# A minibinder for YdeE: side chains at a mixed interface

A surface that places aromatic and aliphatic side chains among charged ones poses a chemical problem. A binder must cover the nonpolar groups while leaving each charge a partner or access to water. The putative transcriptional regulator YdeE presented such a surface to an 86-residue minibinder.

Target sequence: MTIQQHSGFYVVGVAARTDNTAERNGKGKIGEIWHRLLRDNLAAKIPNKLGIDLIAVYTDYEKDHSGQYTYLLGLPVSSIHNVPAKFVAKHIPGGRYAVVTSNRGPVTKVVPETWQRIWSMSVAELGGTRSFRADYEVYDQRSADPEKAQIEVYVGLR

Starting binder: GYSPDDAFILAALALEAAQDLLEVYRAMPPEQLRERLEIKRRGRRRLARRRREADDGDDGSGGFDFDHIDEIFADHIAELEALLRQ

In silico complex, binder last:
Amino acid sequence: MTIQQHSGFYVVGVAARTDNTAERNGKGKIGEIWHRLLRDNLAAKIPNKLGIDLIAVYTDYEKDHSGQYTYLLGLPVSSIHNVPAKFVAKHIPGGRYAVVTSNRGPVTKVVPETWQRIWSMSVAELGGTRSFRADYEVYDQRSADPEKAQIEVYVGLR
Amino acid sequence: GYSPDDAFILAALALEAAQDLLEVYRAMPPEQLRERLEIKRRGRRRLARRRREADDGDDGSGGFDFDHIDEIFADHIAELEALLRQ
Repeated sequence: MTIQQHSGFYVVGVAARTDNTAERNGKGKIGEIWHRLLRDNLAAKIPNKLGIDLIAVYTDYEKDHSGQYTYLLGLPVSSIHNVPAKFVAKHIPGGRYAVVTSNRGPVTKVVPETWQRIWSMSVAELGGTRSFRADYEVYDQRSADPEKAQIEVYVGLR
Repeated sequence: GYSPDDAFILAALALEAAQDLLEVYRAMPPEQLRERLEIKRRGRRRLARRRREADDGDDGSGGFDFDHIDEIFADHIAELEALLRQ
């Protein structure tokens, strides 16, 4: 786990309002969002792409991890101008982020396990107090094989 | 939280759709192309198994567009095969 500071950027994709209770109880939106992105080939249609890494964003927190939030799945972009109405744009604020790297393994196991680790970390272990402005997961080439995936989770700090 | 079956299939397919836009394959060396081809073929086989399970039972996979997702796999596989023949 490391601390990074970076300037802000935008992610454009498809989004839904959800919460962790709904996601655990089979009433979630995250799986539907991944399915929509792929089925409609939406990633190819996002304008102004800065790269090909898929970004999953948790933002617009009602309160903390126990409340509602917006989940967005998309790509980083250089501009939000001329974004089609079917897409949503979200800002990842500039600032400090705790970068927590997953173990390598099946993506359906390592991503939830990494969040469990984050939730169990003290402020000292994480390197700061969570801001709950934006958190994100980066799906780069290390995640190309979903059976042997590794992803990085960026946790926003105050 | 993902459902294990749906989440695994969707994660594999979404990562391929976002990271491996068809034009990016043209820049890859042959060993990477072969690795991606194996990943796509495995994903397509899993999609076929998942489809049979959905047809045989009511497992809550309603709304998943198996035909369209299979088409996407087929397109990626065809491009990878063509590049490896060069």

All structures were computer models, and every effect on binding was predicted from them rather than measured. Each variant was made from the working design, the best up to that point, and compared with it. Substitutions always refer to the binder.

## Helix 4 and the surrounding contacts

With Ile69Ser, predicted binding came out far weaker than for the starting design. Ile69, in helix 4, had rested against the target's His35 and Arg39, whereas the serine variant could not be placed reliably. A small polar side chain probably covered too little of the histidine ring and the arginine's hydrocarbon stem.

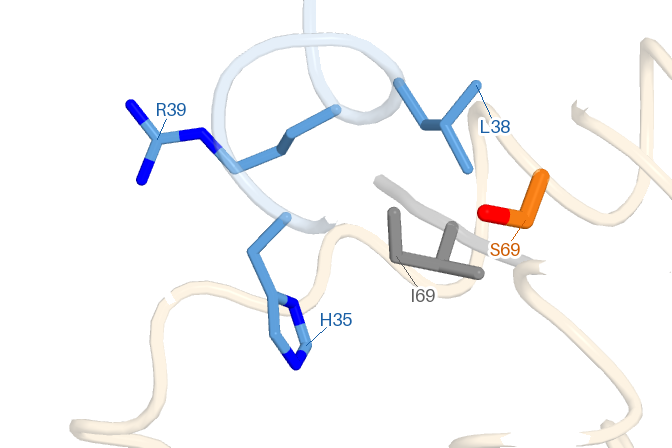
Ile69Ser beside target His35, Leu38 and Arg39, with the old side chain gray, the new one orange and target residues blue. Throughout, dashed lines are the polar contacts of just the one model drawn; some don't hold up in repeat predictions, and the text doesn't count them.

For the Ala7Ser/Asp65Tyr variant, computed binding deteriorated sharply, and no dependable complex emerged. Ala7 in helix 1 had only grazed target Thr108. The loop residue Asp65 had lain against target Arg39 and hydrogen-bonded through its backbone to target His35. Removing a negative charge beside an arginine may have been costly, but the two substitutions could not be judged separately.

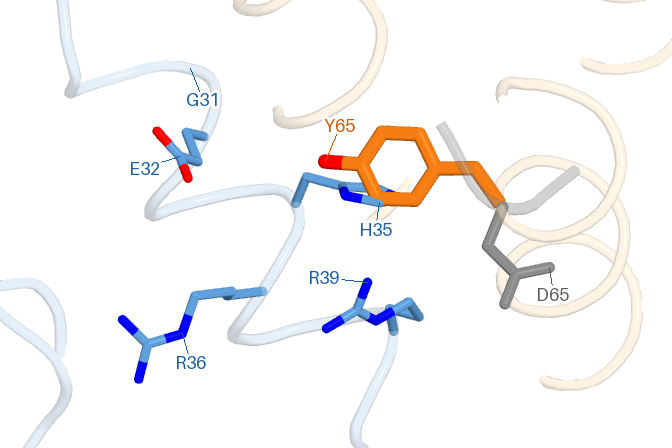
Asp65Tyr, overlaid on the earlier pose, near target Glu32, His35, Arg36 and Arg39.

Under Phe64Asn, predicted affinity fell steeply. The loop residue Phe64 had leaned on target His35, and with asparagine the binder's position became uncertain. A small amide was presumably a poor replacement for a broad nonpolar ring.

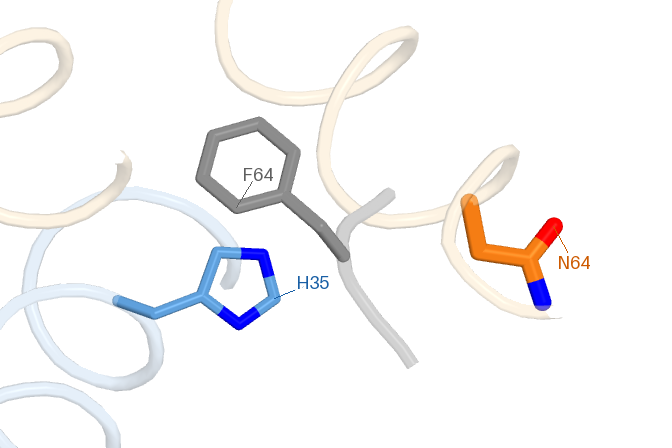
Phe64Asn, overlaid on the earlier pose, beside target His35.

The His68Val variant outperformed the starting design in predicted binding and became the working design. His68, in helix 4, had touched target Arg39 and hydrogen-bonded to its backbone. Valine kept only the packing, and binder Ile72 lost its hold on the same arginine. The contacts alone did not explain the gain, although an aliphatic group may have suited the arginine's stem better.

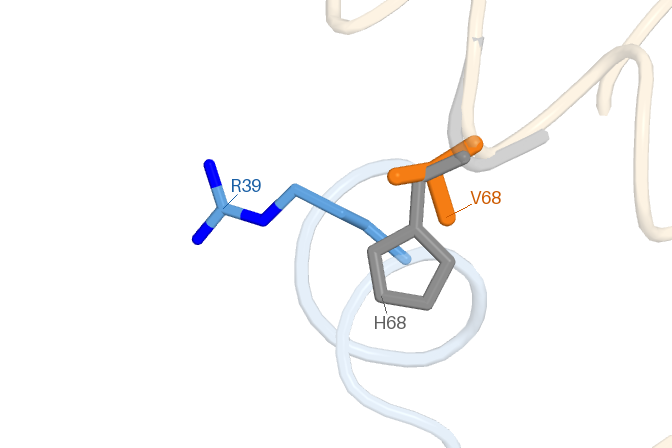
His68Val beside target Arg39.

Once Ile72Gln was in place, the binder was predicted to bind much more loosely. Ile72, further along helix 4, had made only marginal contact with target Leu38, yet the variant had no convincing bound arrangement. So slight a contact offered little explanation.

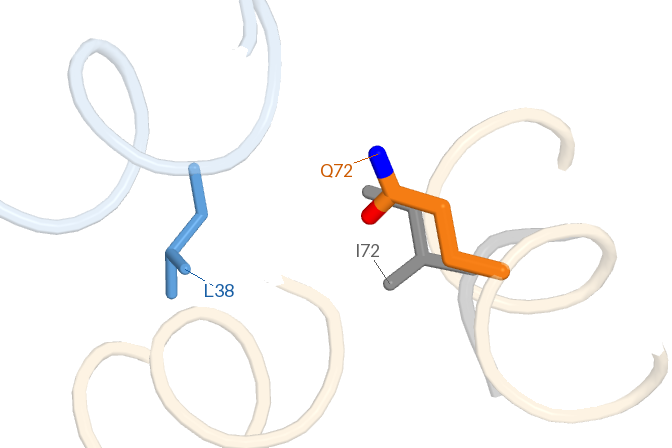
Ile72Gln, overlaid on the earlier pose, near target Leu38.

## The target's acidic loop and the His35 helix

When Arg42Phe was made, predicted recognition of the target deteriorated severely. From helix 3, Arg42 had formed salt bridges with the target's Asp145 and Glu147. Phenylalanine could offer these carboxylates neither charge nor hydrogen bonds, which probably explained why the model found no secure fit.

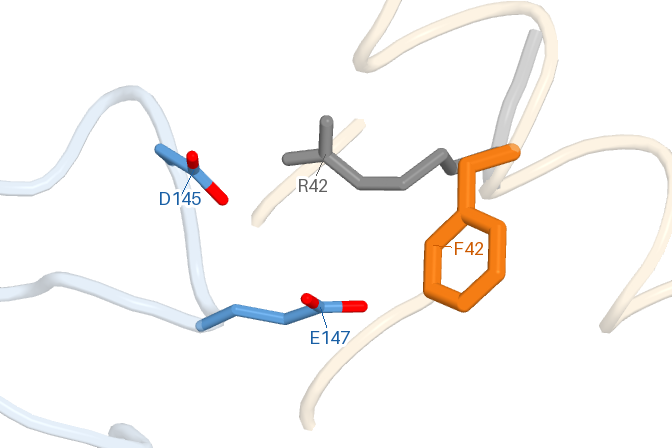
Arg42Phe, overlaid on the earlier pose, near target Asp145 and Glu147.

With Ile39Leu, computed binding came out far weaker than for the working design. Ile39, also in helix 3, had sat against target Ala144 and Asp145, while the leucine variant lacked a trustworthy pose. Because these side chains are isomers, the result suggested that the position of the branch mattered.

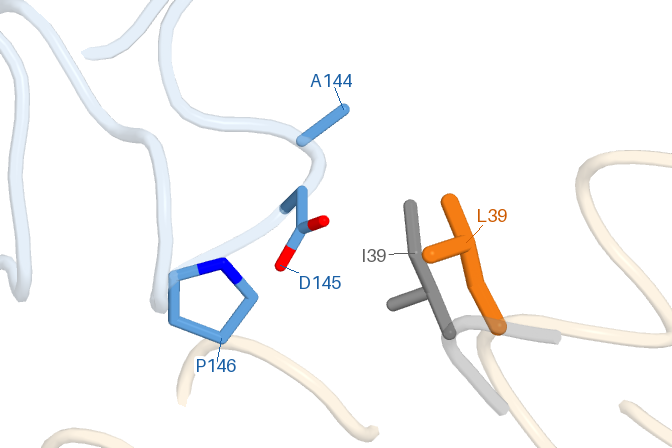
Ile39Leu beside target Ala144, Asp145 and Pro146.

For the Phe64His variant, predicted binding worsened greatly. Histidine preserved a ring where Phe64 had met target His35, but the binder again failed to settle reliably. Together with the asparagine result, this pointed to a need for a large nonpolar surface.

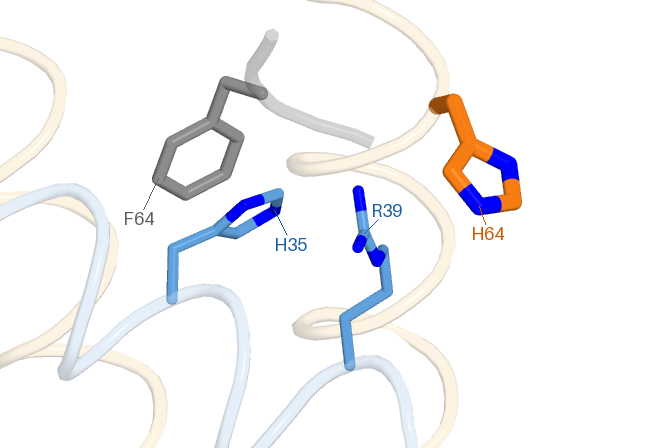
Phe64His, overlaid on the earlier pose, near target His35 and Arg39.

Under Val68Ile, predicted affinity hardly moved. Both branched side chains lay against target Arg39, and the extra carbon reached no new partner. The working design kept valine.

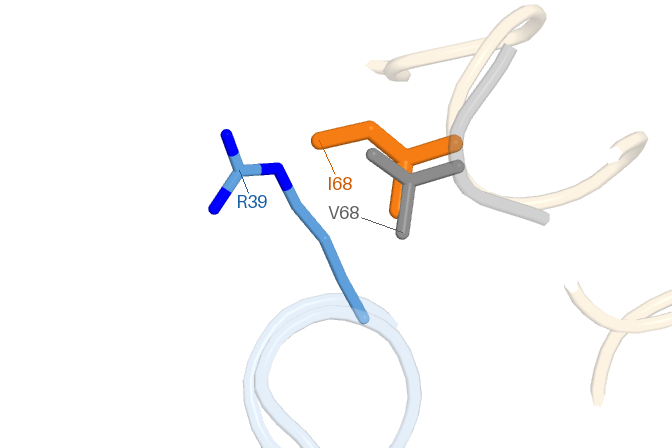
Val68Ile beside target Arg39.

## Helix 1 and its flanking loops

The Ala14Arg variant underperformed the working design by a wide margin in predicted binding. Ala14, in helix 1, had fitted against target Trp34, and arginine left the complex poorly defined. A space suited to a methyl group probably could not accommodate a long, charged side chain.

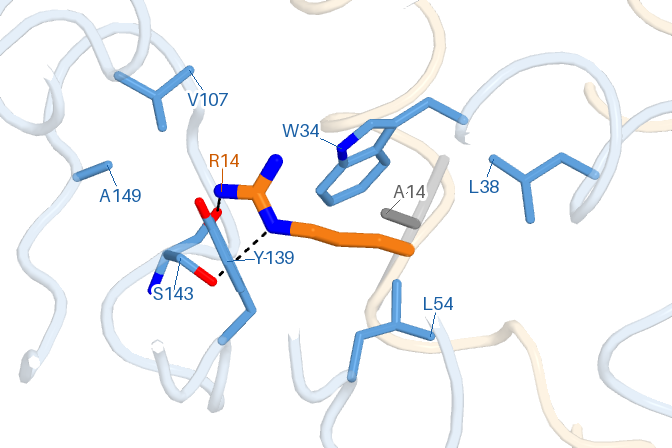
Ala14Arg among target Trp34, Leu38, Leu54, Val107 and Tyr139.

Once Ala7Asn was introduced, the binder was expected to bind far more loosely. Ala7 had merely brushed target Thr108, but the variant could not be positioned with confidence. The contacts gave no clear reason, although asparagine's low helix propensity may have contributed.

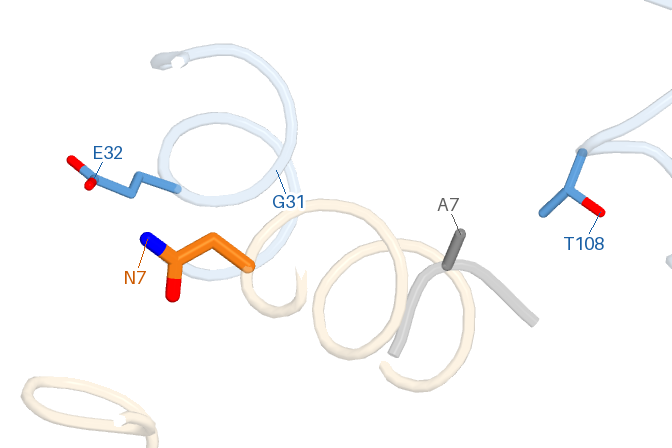
Ala7Asn, overlaid on the earlier pose, near target Gly31, Glu32 and Thr108.

When Leu15Val was made, predicted recognition improved, and the substitution joined Val68 in the working design. Just beyond helix 1, Leu15 had touched target Asp140, Gln141 and Ala144. Valine retained only Ala144, while binder Ala18 gained contact with target Ile52. The shorter side chain may have eased crowding against polar residues and let the loop settle.

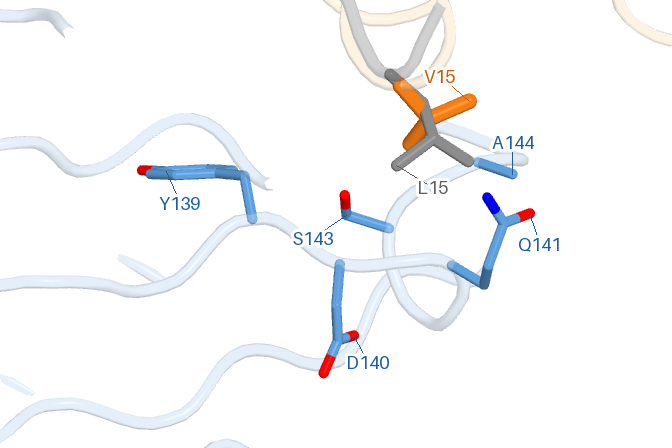
Leu15Val near target Asp140, Gln141 and Ala144.

With Tyr2Arg/Arg42Lys, predicted binding came out much weaker. Tyr2, in the N-terminal loop, had covered target Gly31, Glu32 and His35 and hydrogen-bonded to that histidine, while Arg42 had paired with target Asp145 and Glu147. The variant gave no credible pose. Lysine keeps the charge but lacks arginine's broad hydrogen-bonding group; either this difference or the loss of the tyrosine could have been responsible.

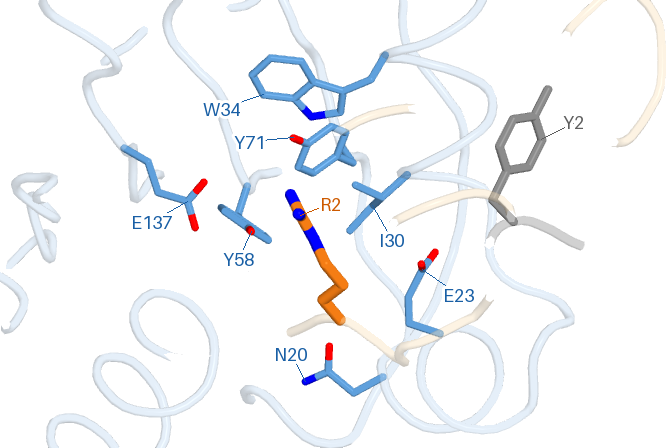
Tyr2Arg, overlaid on the earlier pose, with target Glu23, Ile30, Trp34, Tyr58 and Glu137.

For the Tyr2Phe variant, computed binding deteriorated. The ring still lay over target Gly31, Glu32 and His35, but the hydrogen bond to His35 disappeared. The hydroxyl therefore seemed useful in this design, and a new contact between binder Val15 and target Gln141 did not make up for it.

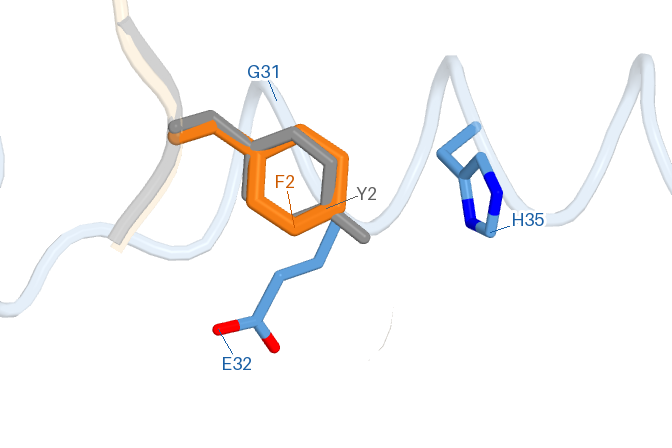
Tyr2Phe beside target Gly31, Glu32 and His35.

Under Ala18Ile, predicted affinity dropped a long way. In the loop after helix 1, Ala18 had nestled against target Ile52 and Leu75; isoleucine kept Ile52 but exchanged Leu75 for Ala43. Elsewhere, binder Arg36 reached target Ala144, while binder Phe8 and Ile69 lost target Pro106 and His35, respectively. The added bulk apparently shifted the binder as a whole.

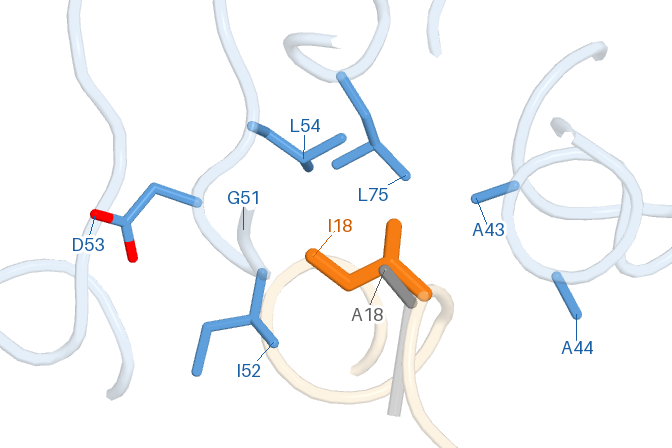
Ala18Ile among target Ala43, Ile52, Leu54 and Leu75.

## Around the target's Trp34 and Leu38

The Ile69Phe/Ile72Gln variant surpassed the working design in predicted binding, and both substitutions were carried forward. Phe69 kept isoleucine's contacts with target His35 and Arg39 and added Leu38. Where Ile72 had scarcely reached Leu38 and Arg39, Gln72 hydrogen-bonded to the Leu38 backbone. Binder Ala11, Ala14 and Val15 gained target Pro146, Leu38 and Gln141, respectively, while binder Leu13 lost Leu38.

Ile72Gln alone had been strongly unfavorable in an earlier design, so its effect evidently depended on context. The larger ring may have positioned helix 4 for the hydrogen bond, but Ile69Phe was never tested alone.

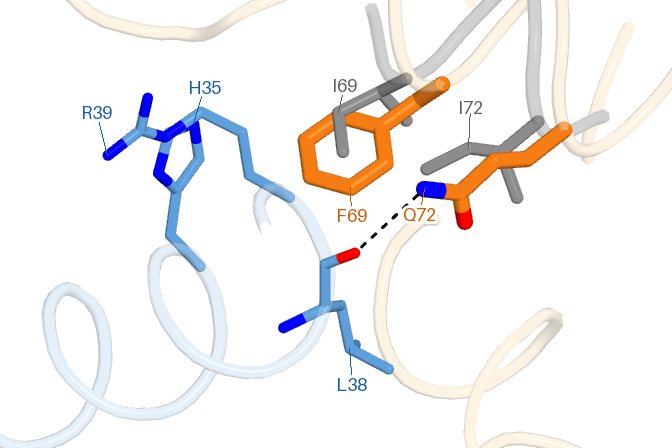
Ile69Phe/Ile72Gln beside target His35, Leu38 and Arg39.

Once Tyr2Gln/Ala7Arg was in place, the binder was predicted to bind about as before, and the working design was retained. Tyr2 had still packed over target Gly31, Glu32 and His35, though no longer with a hydrogen bond; glutamine made no lasting contact. Unlike alanine, Arg7 lay firmly along target Trp34 and Thr108 and hydrogen-bonded to target Tyr139, while binder Ala14 lost target Leu38. Gains and losses may have cancelled. Position 7 could evidently hold a long polar side chain in this setting.

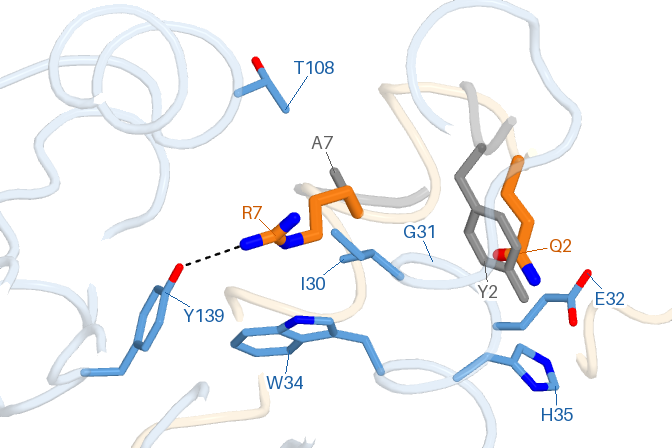
Tyr2Gln/Ala7Arg near target Gly31, Glu32, Trp34, His35, Thr108 and Tyr139.

## What this target wants from a binder

The best design carried Leu15Val/His68Val/Ile69Phe/Ile72Gln. Its modelled interface was well defined, and its predicted binding was far stronger than that of the starting design.

Final binder: GYSPDDAFILAALAVEAAQDLLEVYRAMPPEQLRERLEIKRRGRRRLARRRREADDGDDGSGGFDFDVFDEQFADHIAELEALLRQ

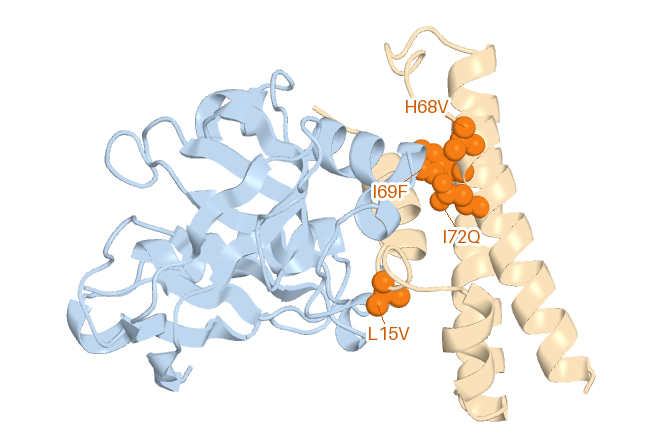
The final complex, with the target pale blue, the binder pale orange and the side chains that differ from the start shown as orange spheres.

Along the target helix bearing His35, Leu38 and Arg39, the predictions favored nonpolar cover from the binder: phenylalanine at 64, valine or isoleucine at 68, and phenylalanine at 69 accompanied by Gln72. Tyrosine was preferred to phenylalanine at 2. Binder Asp65 formed a salt bridge with target Arg39 in the final model, though it was never varied alone.

At the target's acidic loop, the predictions favored binder Arg42 opposite Asp145 and Glu147, with isoleucine at 39 and valine at 15. Binder Arg46 also paired with Glu147, Phe8 spanned the region from target Pro106 to Glu147, and Leu10 covered target Trp34, His35 and Leu38; these three positions went untested.

The predictions favored keeping alanine at binder positions 14 and 18, facing target Trp34 and the Ile52–Leu75 patch. They argued against bulk at those sites, smaller polar residues at 64 or 69, asparagine at 7, leucine at 39, loss of the charge at 42, and Gln72 without Phe69.